# Shaping a minibinder against a bacterial transcription regulator

We start with a helical minibinder of 80 residues, set against a transcription regulator from Paucilactobacillus suebicus.

The target sequence: MNKYSKEITMADQYVNDIFDELSMFISQDGIQDDEKIWAANHVDDPQLKEIIAHLSTTDIKVMVQLAWDDSYHAKQLPSLTGVSQATVSRVLTKLEKYDVAYKYRDTKNNKEVLVRLTDKGRELAVVHTKLDQALLKQAQEVMQKYSRDDLAKFVSMLHDIRQIRAK

The starting binder: DNYLVEQMMEIFQEYNPEQAEEYGKIFEAVMEGGDFDPEELTKLIEFLEELLENDKITPEQRKFVKQARFFVRYELEKQQ

Predicted structure:
Amino acid sequence: MNKYSKEITMADQYVNDIFDELSMFISQDGIQDDEKIWAANHVDDPQLKEIIAHLSTTDIKVMVQLAWDDSYHAKQLPSLTGVSQATVSRVLTKLEKYDVAYKYRDTKNNKEVLVRLTDKGRELAVVHTKLDQALLKQAQEVMQKYSRDDLAKFVSMLHDIRQIRAK
Amino acid sequence: DNYLVEQMMEIFQEYNPEQAEEYGKIFEAVMEGGDFDPEELTKLIEFLEELLENDKITPEQRKFVKQARFFVRYELEKQQ
């Protein structure tokens, strides 16, 4: 066994275990369907149930961000959501189509495009945020056996893993 | 059962300990379903807005306060 084989073997067992867990997490069937079913069951309006069925995870991320203030400049949304400007633009067009959000011009600055949720958008944002908060509470309970230092290291490791690119 | 409620309880205690129990009960009722007085929601919204102007809150606390404000405003608007 050569030098590289020994060094790789010791590290590769834990690295392989991490990537196996990530692979299982990514390939889990039904997670998005379960969340859509849960959200649809928390609204009564059939139109809102239909909208929920058509919103992607990225659509929801942008929609929920819009809830945290009365309006946003459209140019703020890429940095706030971590989604490209091109994708934000497509999502906003889709949200307008479903009457979830709308764009308008700032009365003080006609060059600035503002975005606001509709009443439907606010109701959907409530439902999806409540789901997210319930999941975060469950995550907190699952993780309570780990120290703050362990969790900080885990966040750092996930950040590093996220930077890995195929060539 | 609700992570935002827990975070807001800590924020209420830190920044307004005299009213923290009352604000906590109101906010929990908003999030979990319960009875509340619209005037109490209005006072809570005013406090949340004062917090957003407070230089002492952290960026993470600011995020929770904005979320809390959204839910309280939504519930107040539903009663009209």

The binder sits on the target through two helices. From helix 4, F70, F71 and Y74 lie against the target's surface around V126, while K66 and Q67 touch target W68. Binder K66, R69, R73 and E77 form salt bridges with target D69, D70 and R122. From helix 1, Y3, L4 and E6 meet the target's stretch from Q133 to Q140.

Every structure and binding change we discuss is a computer prediction, not an observation. Each candidate changes the binder's best version so far, which we call the template.

## 1. V30Q, Q67T, F70I, F71Y

With V30Q, Q67T, F70I and F71Y, the predicted effect is strongly negative. No reliable pose emerges, so we can only reason from the template. There, binder F70 spans target A67, W68, R122, A125 and V126, a patch that a shorter, branched isoleucine may cover poorly.

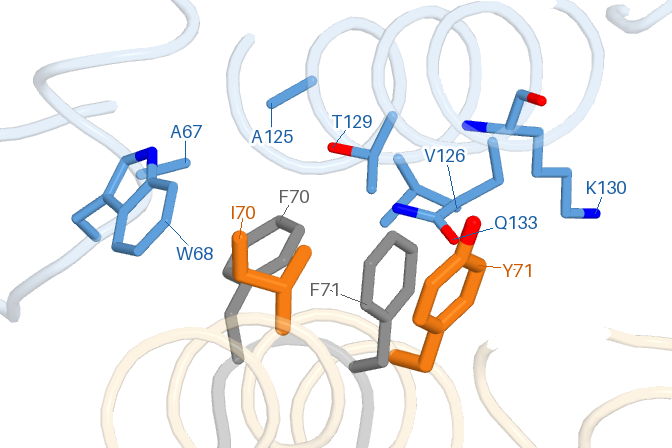
F70I and F71Y near target W68, V126 and K130, with old side chains gray, new ones orange and target residues blue. Only one of the repeated predictions is pictured each time, with dashes for its possible hydrogen bonds; the discussion ignores those that don't recur across predictions.

## 2. N2K, Y3R, F70P, Y74G

Next come N2K, Y3R, F70P and Y74G, and this candidate falls far behind in the prediction. Its placement is uncertain. The changes strip aromatic rings from both contacting helices, and proline and glycine also tend to destabilize a helix, so helix 4 itself may suffer.

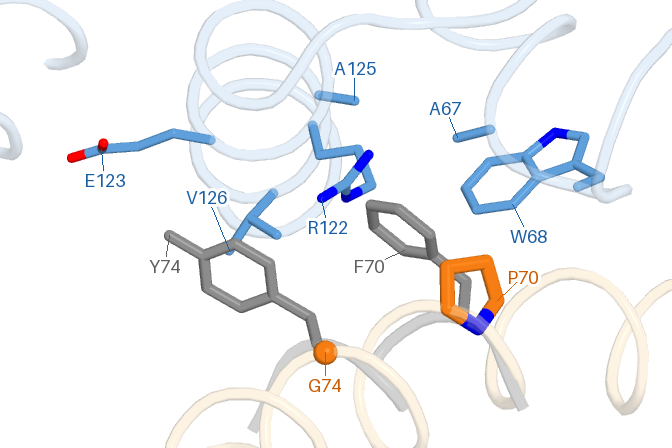
F70P and Y74G laid onto the template's pose, near target W68, R122 and V126.

## 3. Y3A, Q67F, F70Y, Y74D

Combine Y3A, Q67F, F70Y and Y74D, and the modelled interface deteriorates sharply. Again we have no trustworthy pose. Alanine offers little to target L136, K137 and Q140, and aspartate replaces a ring beside the target's acidic E123. Either could hurt, so we cannot single out the extra hydroxyl of F70Y.

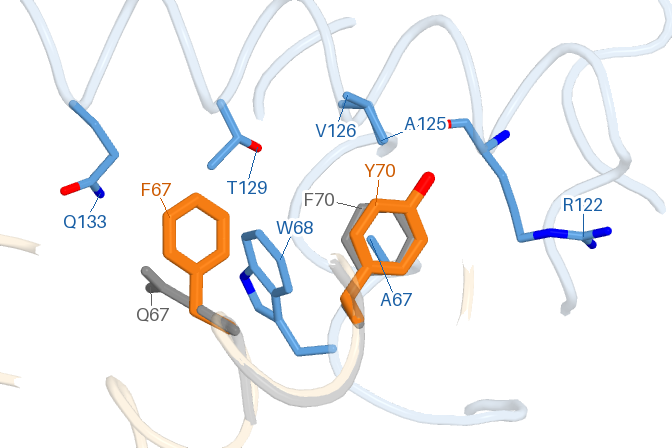
F70Y and Q67F laid onto the template's pose, near target W68, V126 and Q133.

## 4. Y3I, Q67E, E77G

Y3I, Q67E and E77G come out behind in the prediction. Binder I3 still reaches target L136, but not K137 or Q140. Binder E67 stays against target W68, while G77 gives up the salt bridge to target R122. Lost coverage and lost charge pairing are both plausible costs.

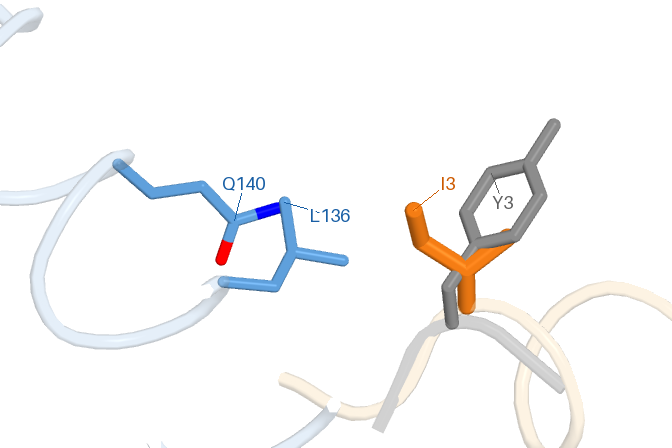
Y3I beside target L136 and Q140, with the old binder laid onto the new pose.

## 5. D1N, N2K, L4A

For D1N, N2K and L4A, at the binder's N-terminus, the predicted effect is negative. Binder L4 rests on target Q133 and hydrogen-bonds to it through the backbone; A4 does neither, and K2 finds no lasting partner. Binder N1 now touches target Q133, and F71 reaches target W68, apparently without making up the difference.

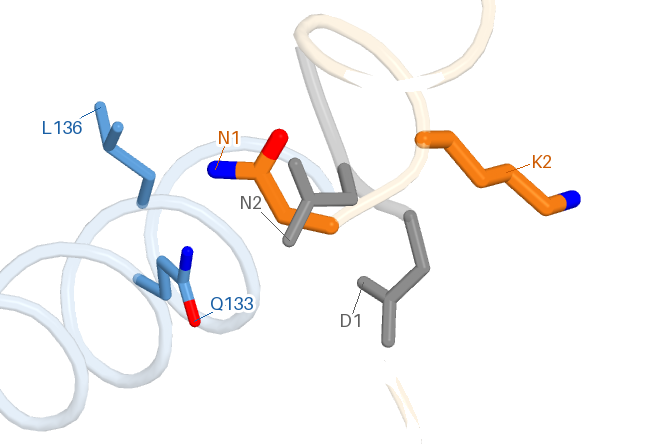
D1N and N2K near target Q133 and L136, with the old binder laid onto the new pose.

## 6. N2S, L4F, Q67K, F70M

Under N2S, L4F, Q67K and F70M, the modelled interface deteriorates badly. Binder M70 keeps target A67 and V126 and adds T129, but leaves W68, R122 and A125. A flexible chain may be a poor substitute for a flat ring here. Binder F4 also loses the backbone hydrogen bond to target Q133, while K67 stays on target W68.

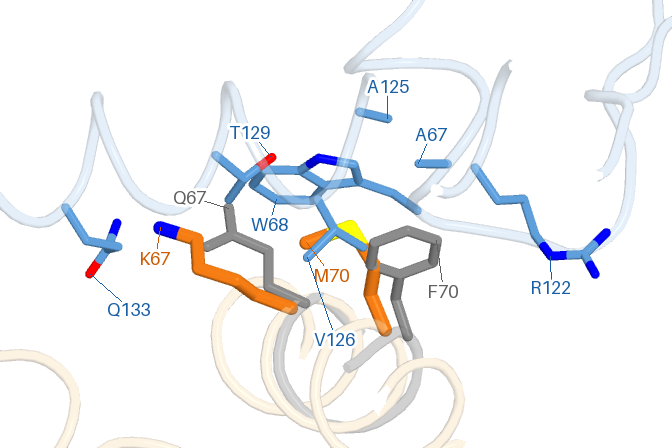
F70M and Q67K near target A67, W68, V126 and T129.

## 7. D1S, I57V, F71L

D1S, I57V and F71L come out ahead in the prediction, and this becomes our template. Binder L71 keeps target V126 and T129 but no longer touches K130. Around it, binder M31 settles against target K130, K63 reaches target W68, and Q67 hydrogen-bonds to target Q133, although F70 leaves W68.

Perhaps the compact leucine lets its neighbors sit better. Binder S1 only grazes the target and V57 lies away from it, but neither can be ruled out.

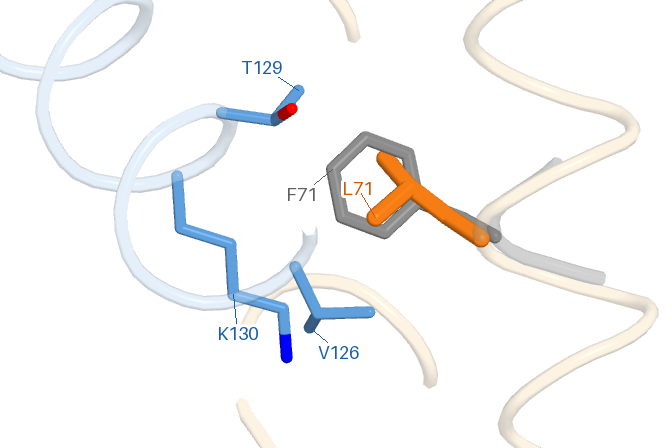
F71L beside target V126, T129 and K130.

## 8. E6I, L71M, E77Q

The predicted effect of E6I, L71M and E77Q is negative. Removing the binder's acids breaks the salt bridges to target K137 and R122, though Q77 finds a hydrogen bond to target D119. Binder M71 extends to target K130, while M31 loses that contact, hinting that they compete for space. Binder Y3 also slips off target K137, and K63 off target W68.

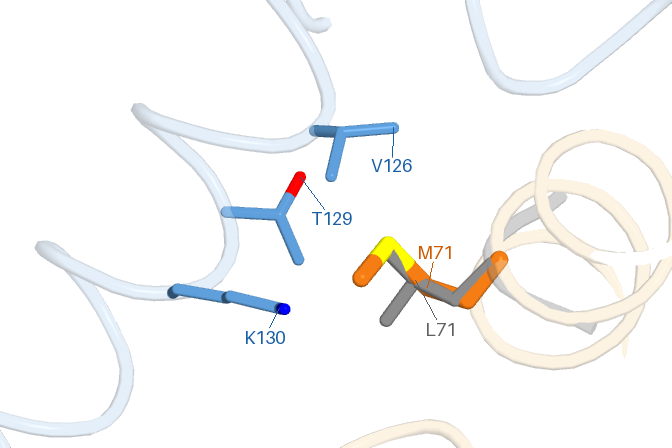
L71M beside target V126, T129 and K130.

## 9. M31R, K63N, R69E

M31R, K63N and R69E leave the design far behind in the prediction. Binder N63 still touches target W68, but R31 puts a positive charge beside target K130, and E69 cannot pair with target D69 as arginine does. The salt bridges from binder K66 and R73 to target D69 and D70 disappear too. Mismatched charge is the likely explanation.

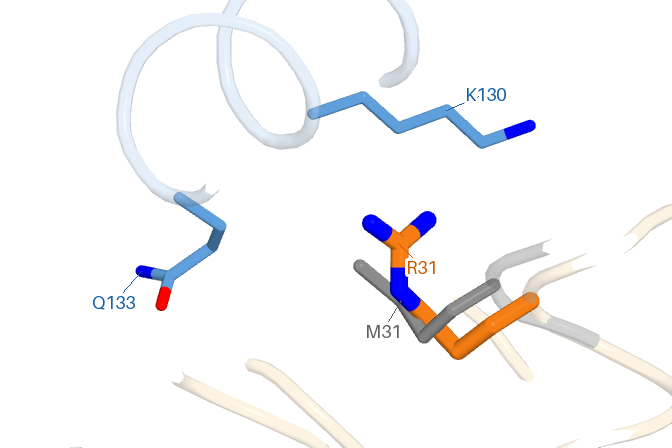
M31R near target K130 and Q133.

## 10. L4F, Y74W, E77L

With L4F, Y74W and E77L, the modelled interface deteriorates steeply. Binder W74 touches target R122, E123 and V126 just as tyrosine does, while L77 cannot form the salt bridge to R122. On helix 1, F4 loses its backbone hydrogen bond to target Q133, and Y3 and E6 lose packing around target K137. The bulkier F4 may be displacing that helix.

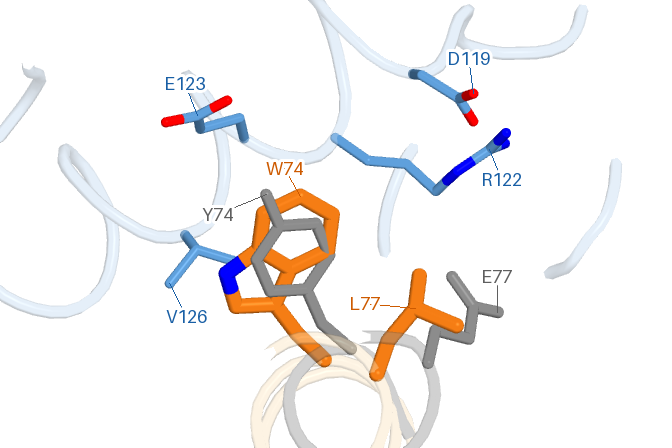
Y74W and E77L near target D119, R122, E123 and V126.

## 11. L4F, Q67L, R69N

L4F returns alongside Q67L and R69N, and the predicted effect is heavily negative. The binder has no dependable pose, but chemistry suggests some costs. Leucine's side chain cannot make binder Q67's hydrogen bond to target Q133, and neutral asparagine cannot form a salt bridge with target D69.

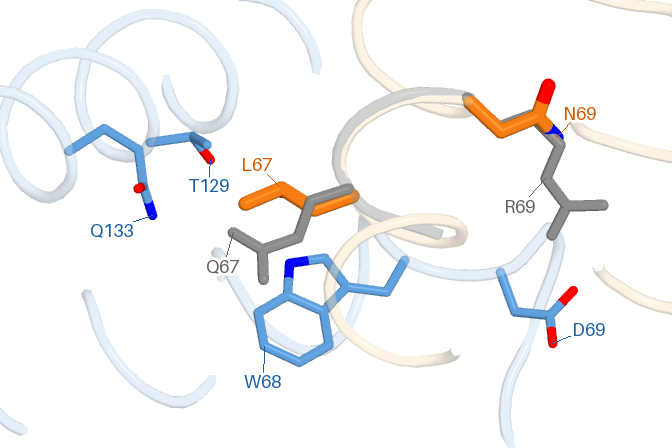
Q67L and R69N laid onto the template's pose, near target W68, D69 and Q133.

## 12. Y3F, E6D, Q19K, G34T

With Y3F, E6D, Q19K and G34T, the modelled interface improves, and we carry these changes forward. Binder F3 keeps the template's backbone hydrogen bond with target Q133 and its packing against L136, K137 and Q140, and now lies against Q133 too. The hydroxyl seems dispensable.

The shorter binder D6 stops packing against target K137 but retains the salt bridge. Binder K19 and T34, in loops, make no lasting target contact, so the contacts cannot tell us their contribution.

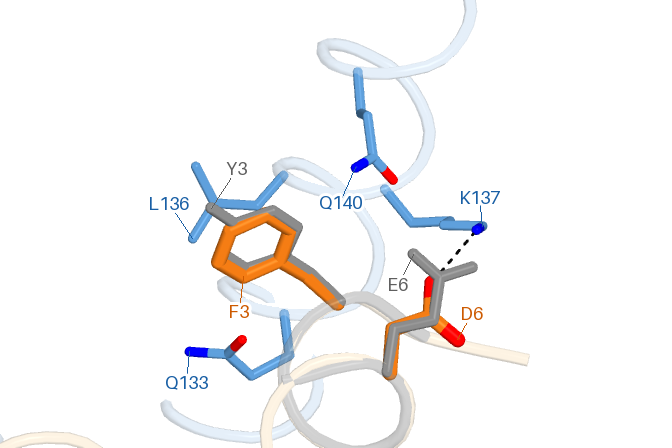
Y3F and E6D beside target Q133, L136, K137 and Q140.

## 13. N2Y, G33K, Q67Y, F70E

Take N2Y, G33K, Q67Y and F70E, and the candidate comes out far behind in the prediction. We get no reliable placement. Judging from the template, glutamate would bring a charge onto the greasy patch at target A67, A125 and V126, and binder K33 could sit uncomfortably near target K130.

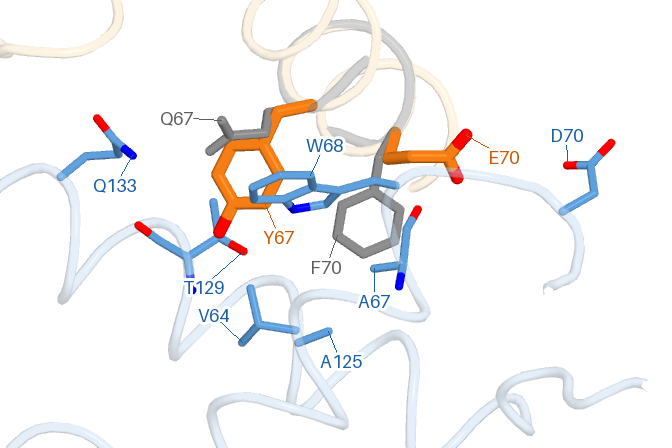
Q67Y and F70E laid onto the template's pose, near target A67, W68, A125 and Q133.

## 14. F3L, L4V, F70W

F3L, L4V and F70W all stay hydrophobic, and their predicted effect is strongly negative. Binder W70 trades target R122 for T129, suggesting that the larger ring sits differently. Binder V4 keeps its contacts with target Q133, but L3, N2 and Q67 lose theirs, and D6 loses its salt bridge to target K137. Shape seems to matter as well as hydrophobicity.

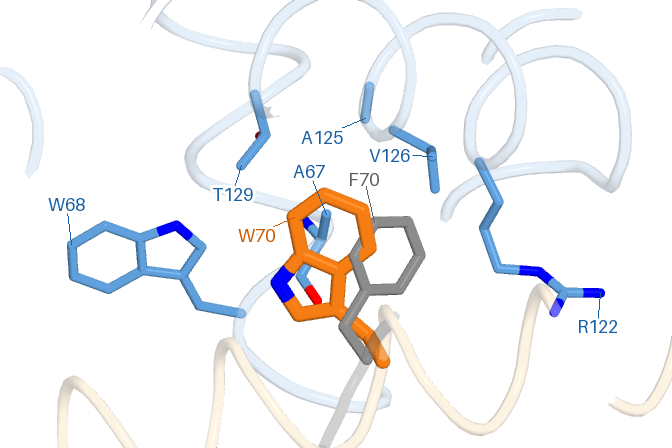
F70W among target A67, R122, A125, V126 and T129.

## 15. G33N, E46N, Y74F

After G33N, E46N and Y74F, the modelled interface is essentially unchanged, so we keep the template. Binder F74 covers target R122, E123 and V126 as tyrosine does, suggesting that the ring does the work. Binder N33 adds a hydrogen bond to target K130 with no evident net gain, and N46 is away from the interface.

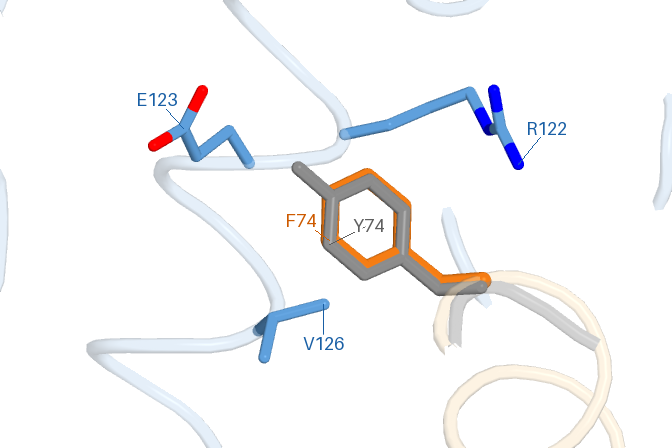
Y74F beside target R122, E123 and V126.

## What this target wants from a binder

The best design is candidate 12, carrying D1S, Y3F, E6D, Q19K, G34T, I57V and F71L. It comes out far ahead of the start in the prediction, with a confidently modelled interface.

Its sequence: SNFLVDQMMEIFQEYNPEKAEEYGKIFEAVMEGTDFDPEELTKLIEFLEELLENDKVTPEQRKFVKQARFLVRYELEKQQ

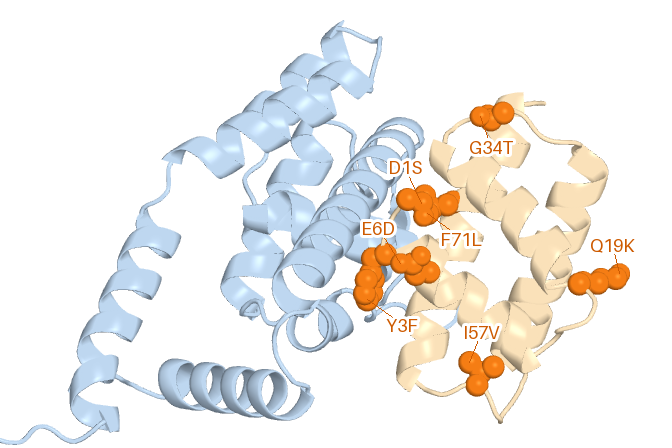
The final complex, with the target pale blue, the binder pale orange and side chains that differ from the start as orange spheres.

Because changes always come in groups, our lessons about single positions are inferences. On binder helix 4, the predictions favor phenylalanine at 70, compact leucine at 71, and tyrosine or phenylalanine at 74, together covering the surface around target V126. Every candidate that replaces F70 falls far behind. They also favor binder Q67, which links target W68 and Q133.

Around that core, the predictions favor complementary charges: binder K66, R69 and R73 toward target D69 and D70, binder E77 toward target R122, and an acid at binder position 6 toward target K137. On helix 1, they favor a six-membered aromatic ring at 3 and leucine at 4, holding the region around target Q133.

They argue against extra bulk at binder position 4, helix breakers in helix 4, stripping away the salt bridges, and a positive charge facing target K130.